Substitutions in an antibody Fv against a type I antifreeze protein

The target was a type I antifreeze protein from Brucellaceae, possibly a single domain of it.

Target sequence: MADPKFYLGMGCSSAVTYDELLPLAEEALTKGGCSRPDGIATLSTKRGNPAWVQLAVHYGCELRFFDASRLEDETPRLNSPSQETFKAVGCHGVAEAAALAAAGPNGHLVVGKIASARSTAALAMVPTFPL

Starting VH and VL, each numbered sequentially: VH: EVQLVESGGGLVQPGGSLRLSCAASGFTISYIFMHWVRQAPGKGLEWVASIVARLGVTYYADSVKGRFTISADTSKNTAYLQMNSLRAEDTAVYYCARNDDEDGDPSFFYWGQGTLVTVSS VL: DIQMTQSPSSLSASVGDRVTITCRASQSISDDLAWYQQKPGKAPKLLIYSTSNLLSGVPSRFSGSRSGTDFTLTISSLQPEDFATYYCQQVDNDYRYTFGQGTKVEIK

All structures and binding changes here were predicted by a computational model, not measured.

1. When isoleucine in place of VH Val52, glutamate in place of VH Arg54 and asparagine in place of VH Asp100 were introduced, the predicted complex was tighter. In CDR-H2, Val52 had rested against target Pro50, and the larger isoleucine also reached Val53 on the same helix. Positions 54 and 100 had no lasting target contact before or after. The extra hydrophobic contact may have helped, but was not tested alone. This mutant became the baseline.

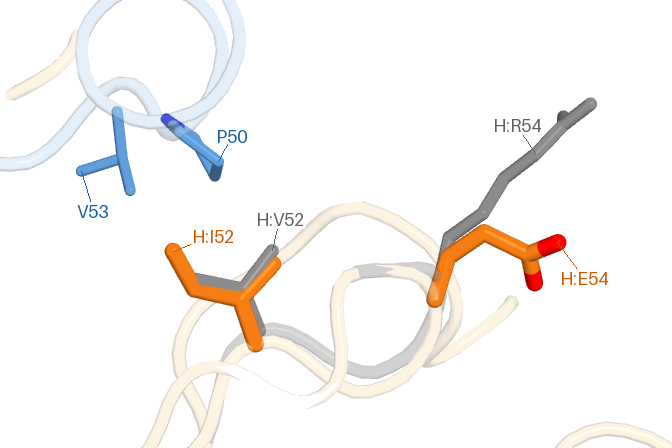
VH Ile52 and Glu54 are shown with target Pro50 and Val53, with old side chains gray, new ones orange and target residues blue. Throughout, dashed lines are the polar contacts of just the one model drawn; the text counts only contacts that most of the models share.

2. Next came glutamate in place of VL Ile29, threonine in place of VL Ser30 and methionine in place of VL Tyr95. Predicted binding was about the same, so the baseline stayed. Tyr95, in CDR-L3, had hydrogen-bonded to the target's Arg47 backbone and lain against Arg47, Val53 and Phe65. Methionine kept only the packing against Arg47. Thr30 gained a backbone hydrogen bond with target Asp67, perhaps compensating, while position 29 still only grazed Asp67.

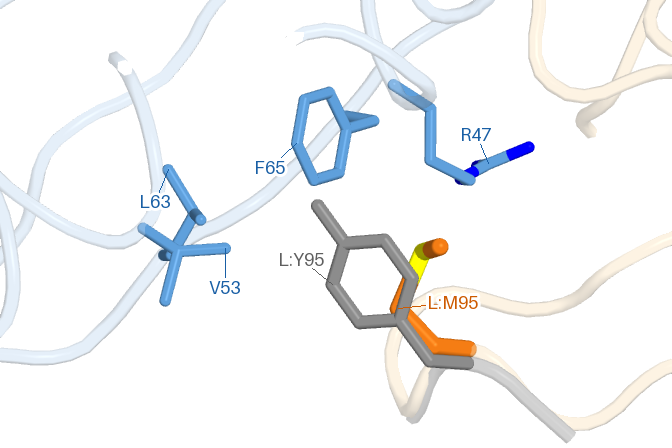
Methionine in place of VL Tyr95 is shown with target Arg47, Val53, Leu63 and Phe65.

3. By the model's reckoning, the mutant with leucine in place of VH Phe33 and glutamate in place of VH Asp105 bound far more weakly than the baseline. It could not be placed reliably, so its contacts were unknown. Phe33, in CDR-H1, had covered target Gly48 and Pro50, whereas Asp105 only brushed Thr45 and Gly48. A flat ring may suit that glycine and proline surface better than a branched chain.

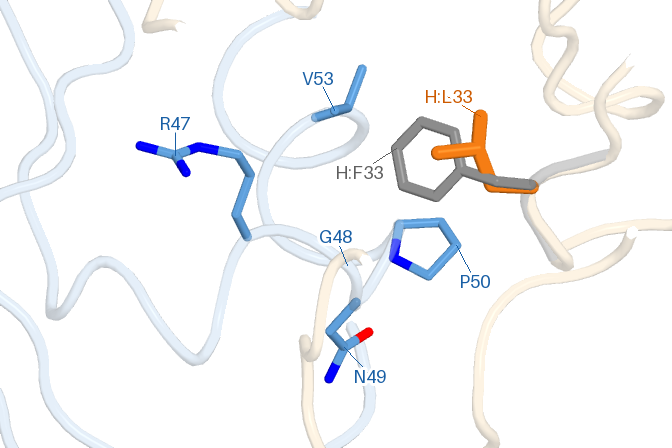
Leucine in place of VH Phe33 is overlaid on the earlier design's pose, beside target Arg47, Gly48, Pro50 and Val53.

4. With phenylalanine in place of VH Tyr59 and lysine in place of VL Tyr95, the complex was predicted to be much weaker, and its arrangement was uncertain. Tyr59 had only skimmed target Val53. Lysine at 95 would bring a positive charge beside target Arg47 and the hydrophobic Val53 and Phe65, a plausible problem that neutral methionine had not posed.

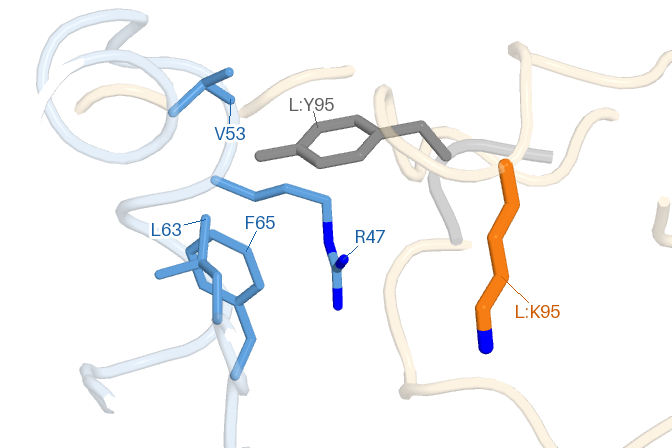
Lysine in place of VL Tyr95 is shown with target Arg47, Val53, Leu63 and Phe65.

5. Now take histidine in place of VH Tyr59 and tyrosine in place of VH Asn99. The pair badly hurt predicted binding and left no dependable model of the complex. Asn99, in CDR-H3, had hydrogen-bonded to the backbone of target Gly48. A bulky ring may not fit where that small amide sat, although the loss of Tyr59 could also have mattered.

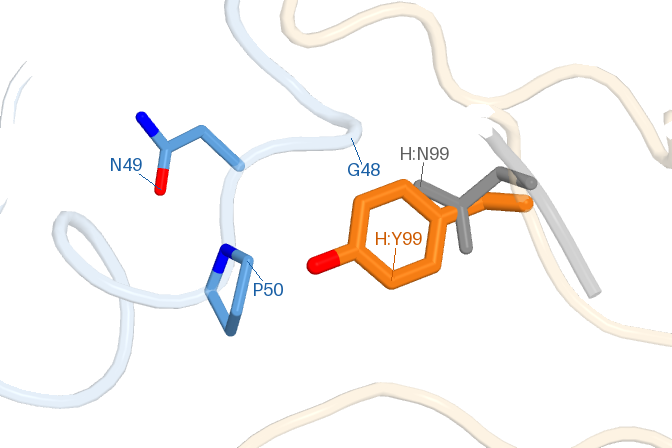
Tyrosine in place of VH Asn99 is shown with target Gly48, Asn49 and Pro50.

6. The model rated the mutant with proline in place of VH Tyr59, asparagine in place of VL Asp31 and phenylalanine in place of VL Tyr95 a weaker binder than the baseline. Phe95 kept the packing and added target Leu63 but, lacking a hydroxyl, lost the bond to the Arg47 backbone. Asn31 removed a like-charge pairing with target Asp67, and Pro59 made no lasting contact. Elsewhere, VH Phe33 shifted from target Pro50 to Val53, and VH Glu102 lost its backbone bond with target Ala15. These losses may have outweighed the gains.

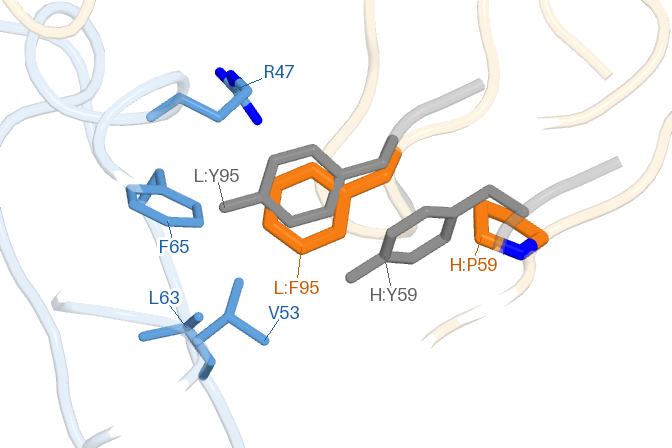
VL Phe95 and VH Pro59 are shown with target Arg47, Val53, Leu63 and Phe65.

7. When histidine in place of VH Phe109, glutamine in place of VL Leu55 and aspartate in place of VL Asn93 were introduced, the predicted complex was tighter. Asn93, in CDR-L3, had hydrogen-bonded to target Arg47 and touched Phe65. Aspartate, similar in shape but negative, formed salt bridges with Arg47 and Arg64, nestled against Arg64 and Phe65, and bonded to the Phe65 backbone. Positions 109 and 55 stayed clear of the target, making charge pairing the likeliest explanation, though it was not isolated. Despite CDR-H3 losing backbone bonds to target Ala15 and Asn49, this became the baseline.

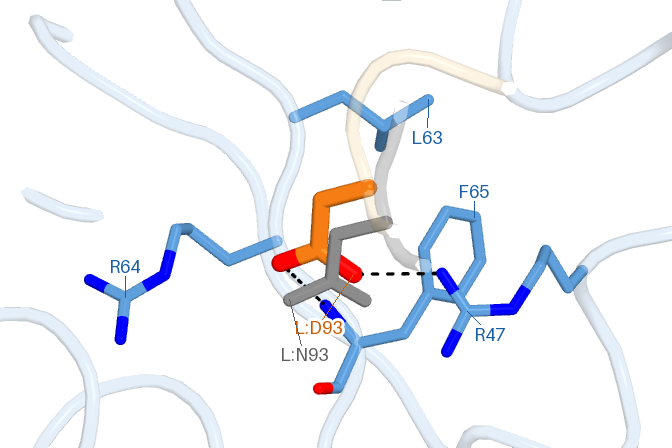
Aspartate in place of VL Asn93 is shown with target Arg47, Leu63, Arg64 and Phe65.

8. Then came histidine in place of VL Asp32 and glutamine in place of VL Val91. They hurt predicted binding. Asp32, in CDR-L1, had touched target Ser44 and formed a salt bridge with Arg47. Histidine still met Arg47 and hydrogen-bonded to it, but without the charge pairing. Gln91 traded valine's packing against Arg47 for a backbone hydrogen bond. VL Ser30 also lost its bond to Arg47, and VL Arg66 its salt bridge with target Asp67, suggesting a wider disturbance.

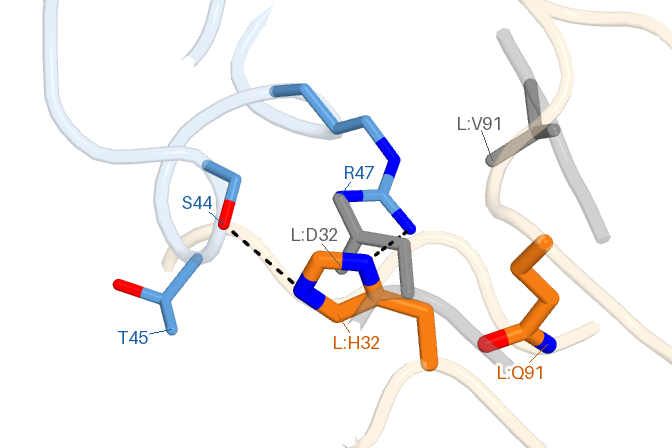
VL His32 and Gln91 are shown with target Ser44, Thr45 and Arg47.

9. By the model's reckoning, tyrosine in place of VH Phe33, glutamate in place of VL Asp32 and phenylalanine in place of VL Tyr95 made a far weaker binder. Tyr33 still covered target Gly48 and Pro50, and Glu32 kept the Arg47 salt bridge. Phe95, however, lost Val53, Phe65 and the bond to the Arg47 backbone. VL Ser30 again let go of Arg47, and VL Asp31 and Arg66 of target Asp67. Both replacements at position 32 came with these neighboring losses, hinting that aspartate's size mattered alongside its charge.

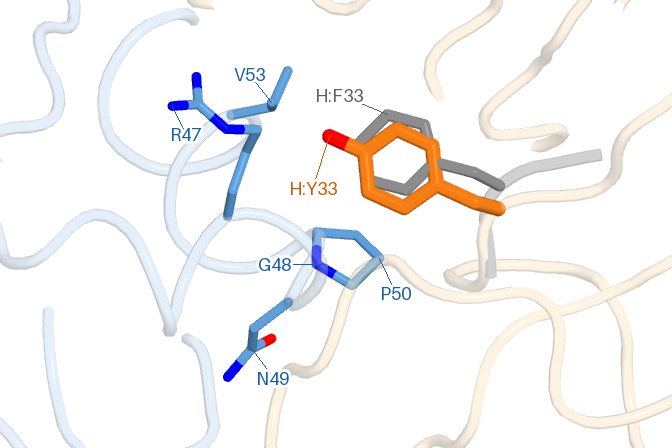
Tyrosine in place of VH Phe33 is shown with target Arg47, Gly48, Pro50 and Val53.

10. With lysine in place of VL Ser30, asparagine in place of VL Asp31 and leucine in place of VL Asp93, the predicted complex was much weaker. Leucine lay against target Arg47 and Phe65 but could not replace aspartate's salt bridges or its bond to the Phe65 backbone. Lys30 gave up serine's hydrogen bond to Arg47 and leaned on target Asp67, which Asn31 no longer reached. Stripping polar partners from the target's arginines probably drove the decline.

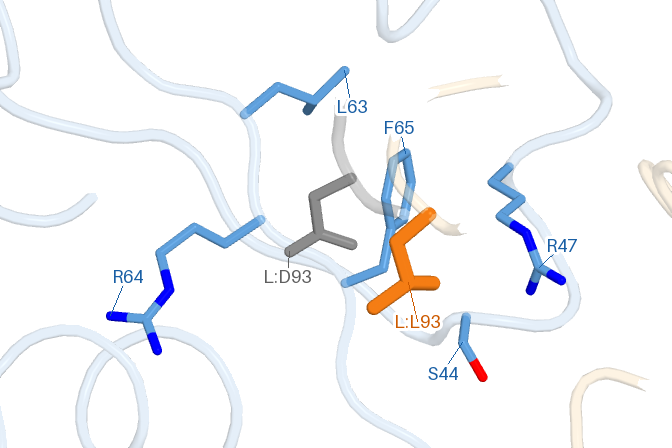
Leucine in place of VL Asp93 is shown with target Ser44, Arg47, Arg64 and Phe65.

11. Consider histidine in place of VH Tyr31, glutamate in place of VL Asp93 and leucine in place of VL Tyr95. Together they cut predicted binding sharply. Glu93 kept the charge yet lost the salt bridges to target Arg47 and Arg64, only skimming Arg47 and Phe65, so the longer chain apparently fitted poorly. Leu95 retained just the packing against Arg47. His31 brushed target Pro50, where tyrosine had also grazed Gln54.

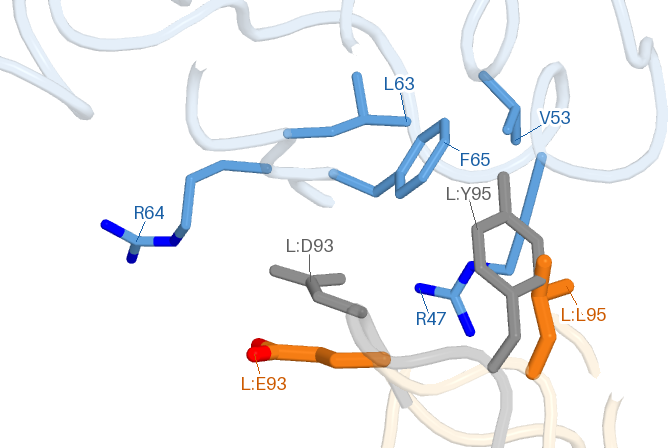
VL Glu93 and Leu95 are shown with target Arg47, Val53, Arg64 and Phe65.

12. The model judged the mutant with tryptophan in place of VH Phe33, proline in place of VH Asp105 and leucine in place of VH Pro106 a far weaker binder. Trp33 bonded to the target's Gly48 backbone and reached Val53, but left Pro50. Leu106 added Gly48 to proline's contact with Arg47, while Pro105 merely brushed Thr45. The contacts did not explain so large a drop, though moving a proline may have strained CDR-H3.

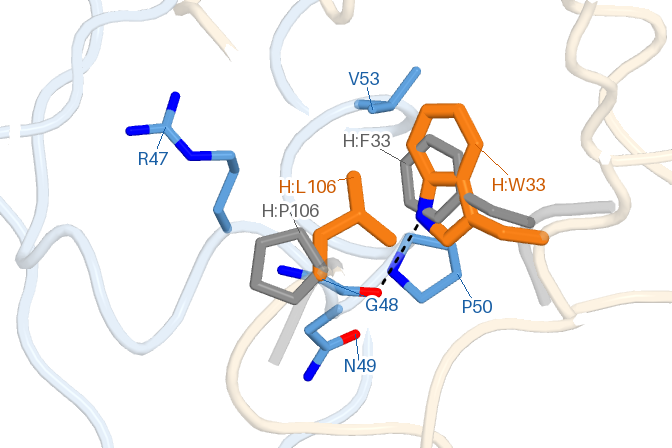
VH Trp33 and Leu106 are shown with target Arg47, Gly48, Pro50 and Val53.

13. When valine in place of VH Ile32, asparagine in place of VH Asp105 and alanine in place of VL Asp92 were introduced, the predicted complex was much weaker, with no trustworthy binding geometry. Ile32 had only grazed target Pro50, Asp105 had lightly touched Thr45 and Gly48, and Asp92 had made a backbone hydrogen bond with Arg47. These contacts offered little explanation, but removing negative charges near a basic patch may have been costly.

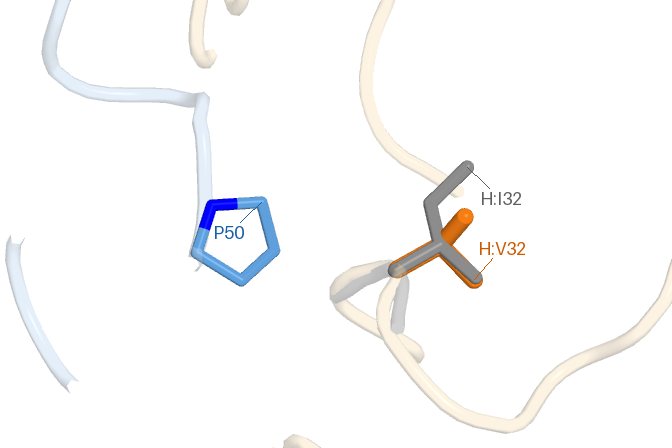
Valine in place of VH Ile32 is overlaid on the earlier design's pose, beside target Pro50.

14. Next were glutamate in place of VH Gly104, phenylalanine in place of VL Tyr95 and threonine in place of VL Arg96. They greatly hurt predicted binding. Glu104 kept glycine's backbone bond with target Gly48 and added a salt bridge to Lys46, a bond to the Ala15 backbone and packing against Ser14 and Asn49. Position 96 stayed out of contact. However, Phe95 lost target Arg47 while gaining Leu63, and VL Ser30, Asp31 and Asp32 lost Arg47, Asp67 and Ser44, respectively. The new VH contacts apparently could not offset the VL losses.

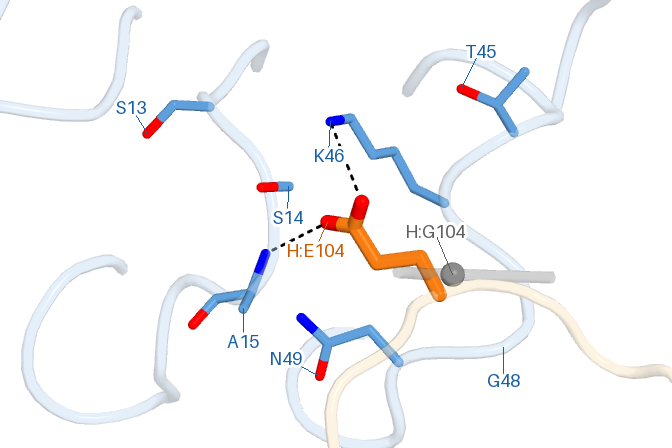
Glutamate in place of VH Gly104 is shown with target Ser14, Ala15, Lys46, Gly48 and Asn49.

15. By the model's reckoning, the mutant with valine in place of VH Ile52 and asparagine in place of VL Asp31 was a stronger binder, and it became the baseline. The restored valine lost target Val53 and only brushed Pro50, suggesting that isoleucine's reach was dispensable. Asn31 stayed against target Asp67, shed the like-charge repulsion and gained a backbone hydrogen bond with it. That relief plausibly helped, but context seemed to matter, since Asn31 had also appeared in mutants 6 and 10 without this bond.

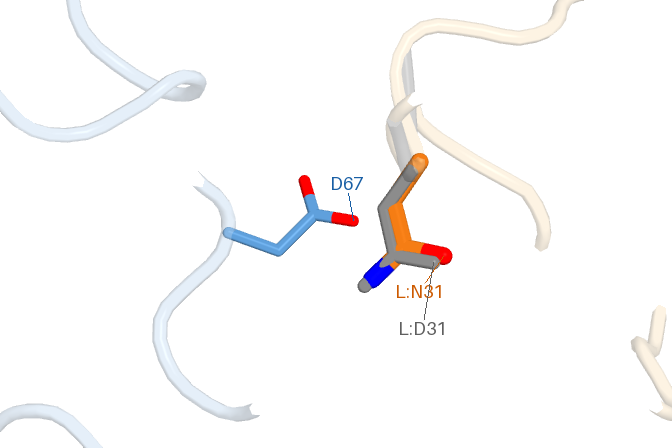
Asparagine in place of VL Asp31 is shown with target Asp67.

16. With alanine in place of VH Phe33, tyrosine in place of VH Leu55 and glycine in place of VL Ser30, the predicted complex was far weaker and could not be modelled with confidence. Phe33 had covered target Gly48, Pro50 and Val53, Leu55 had rested against Val53 and Gln54, and Ser30 had hydrogen-bonded to Arg47. Alanine probably left a gap, tyrosine may have crowded the helix, and glycine offered no hydroxyl.

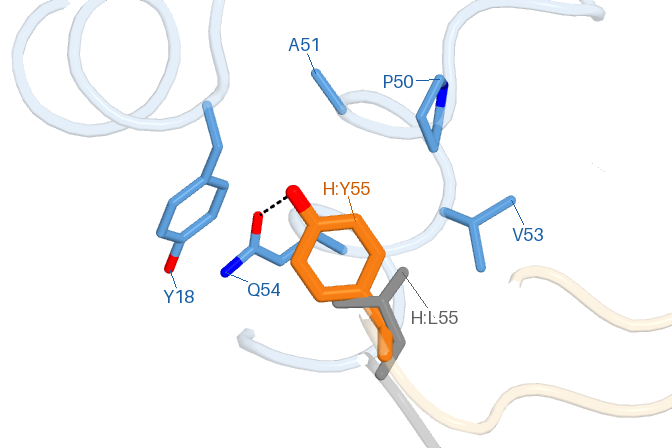
Tyrosine in place of VH Leu55 is shown with target Pro50, Ala51, Val53 and Gln54.

The best design was mutant 15, with a confidently modelled interface and far better predicted binding than the start. It carried VH Glu54, Asn100 and His109, and VL Asn31, Gln55 and Asp93.

Final sequences: VH: EVQLVESGGGLVQPGGSLRLSCAASGFTISYIFMHWVRQAPGKGLEWVASIVAELGVTYYADSVKGRFTISADTSKNTAYLQMNSLRAEDTAVYYCARNNDEDGDPSFHYWGQGTLVTVSS VL: DIQMTQSPSSLSASVGDRVTITCRASQSISNDLAWYQQKPGKAPKLLIYSTSNLQSGVPSRFSGSRSGTDFTLTISSLQPEDFATYYCQQVDDDYRYTFGQGTKVEIK

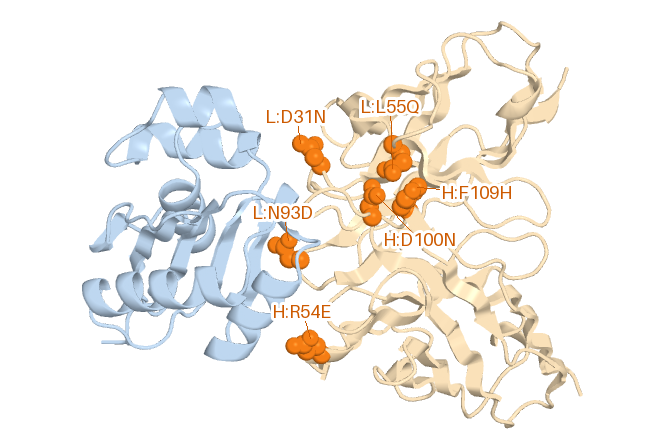
The whole final complex is shown with the target pale blue, the binder pale orange and side chains that differ from the start as orange spheres.

The predictions favored surrounding target Arg47 with short acidic and polar side chains: aspartate at VL 32, aspartate at VL 93, which also reached Arg64, and serine at VL 30. VL Val91 and VH Pro106 supplied packing around the same arginine. Beside target Asp67, they favored neutral asparagine at VL 31, with framework VL Arg66 providing the opposite charge.

Along the target's Gly48, Pro50, Val53 and Gln54, the preference was for aromatic and aliphatic cover from VH Tyr31, Phe33, Leu55 and Val57, with VH Gly104 bonding backbone to backbone with Gly48. Tyrosine at VL 95 linked this surface to Arg47 and Phe65, though methionine was tolerated in one combination.

The predictions disfavored mutants that lengthened or neutralized the aspartates at VL 32 and 93, put lysine at VL 95, or replaced VH Phe33, Tyr59 or Asp105. Because substitutions always came in groups, these are leads rather than proven individual effects.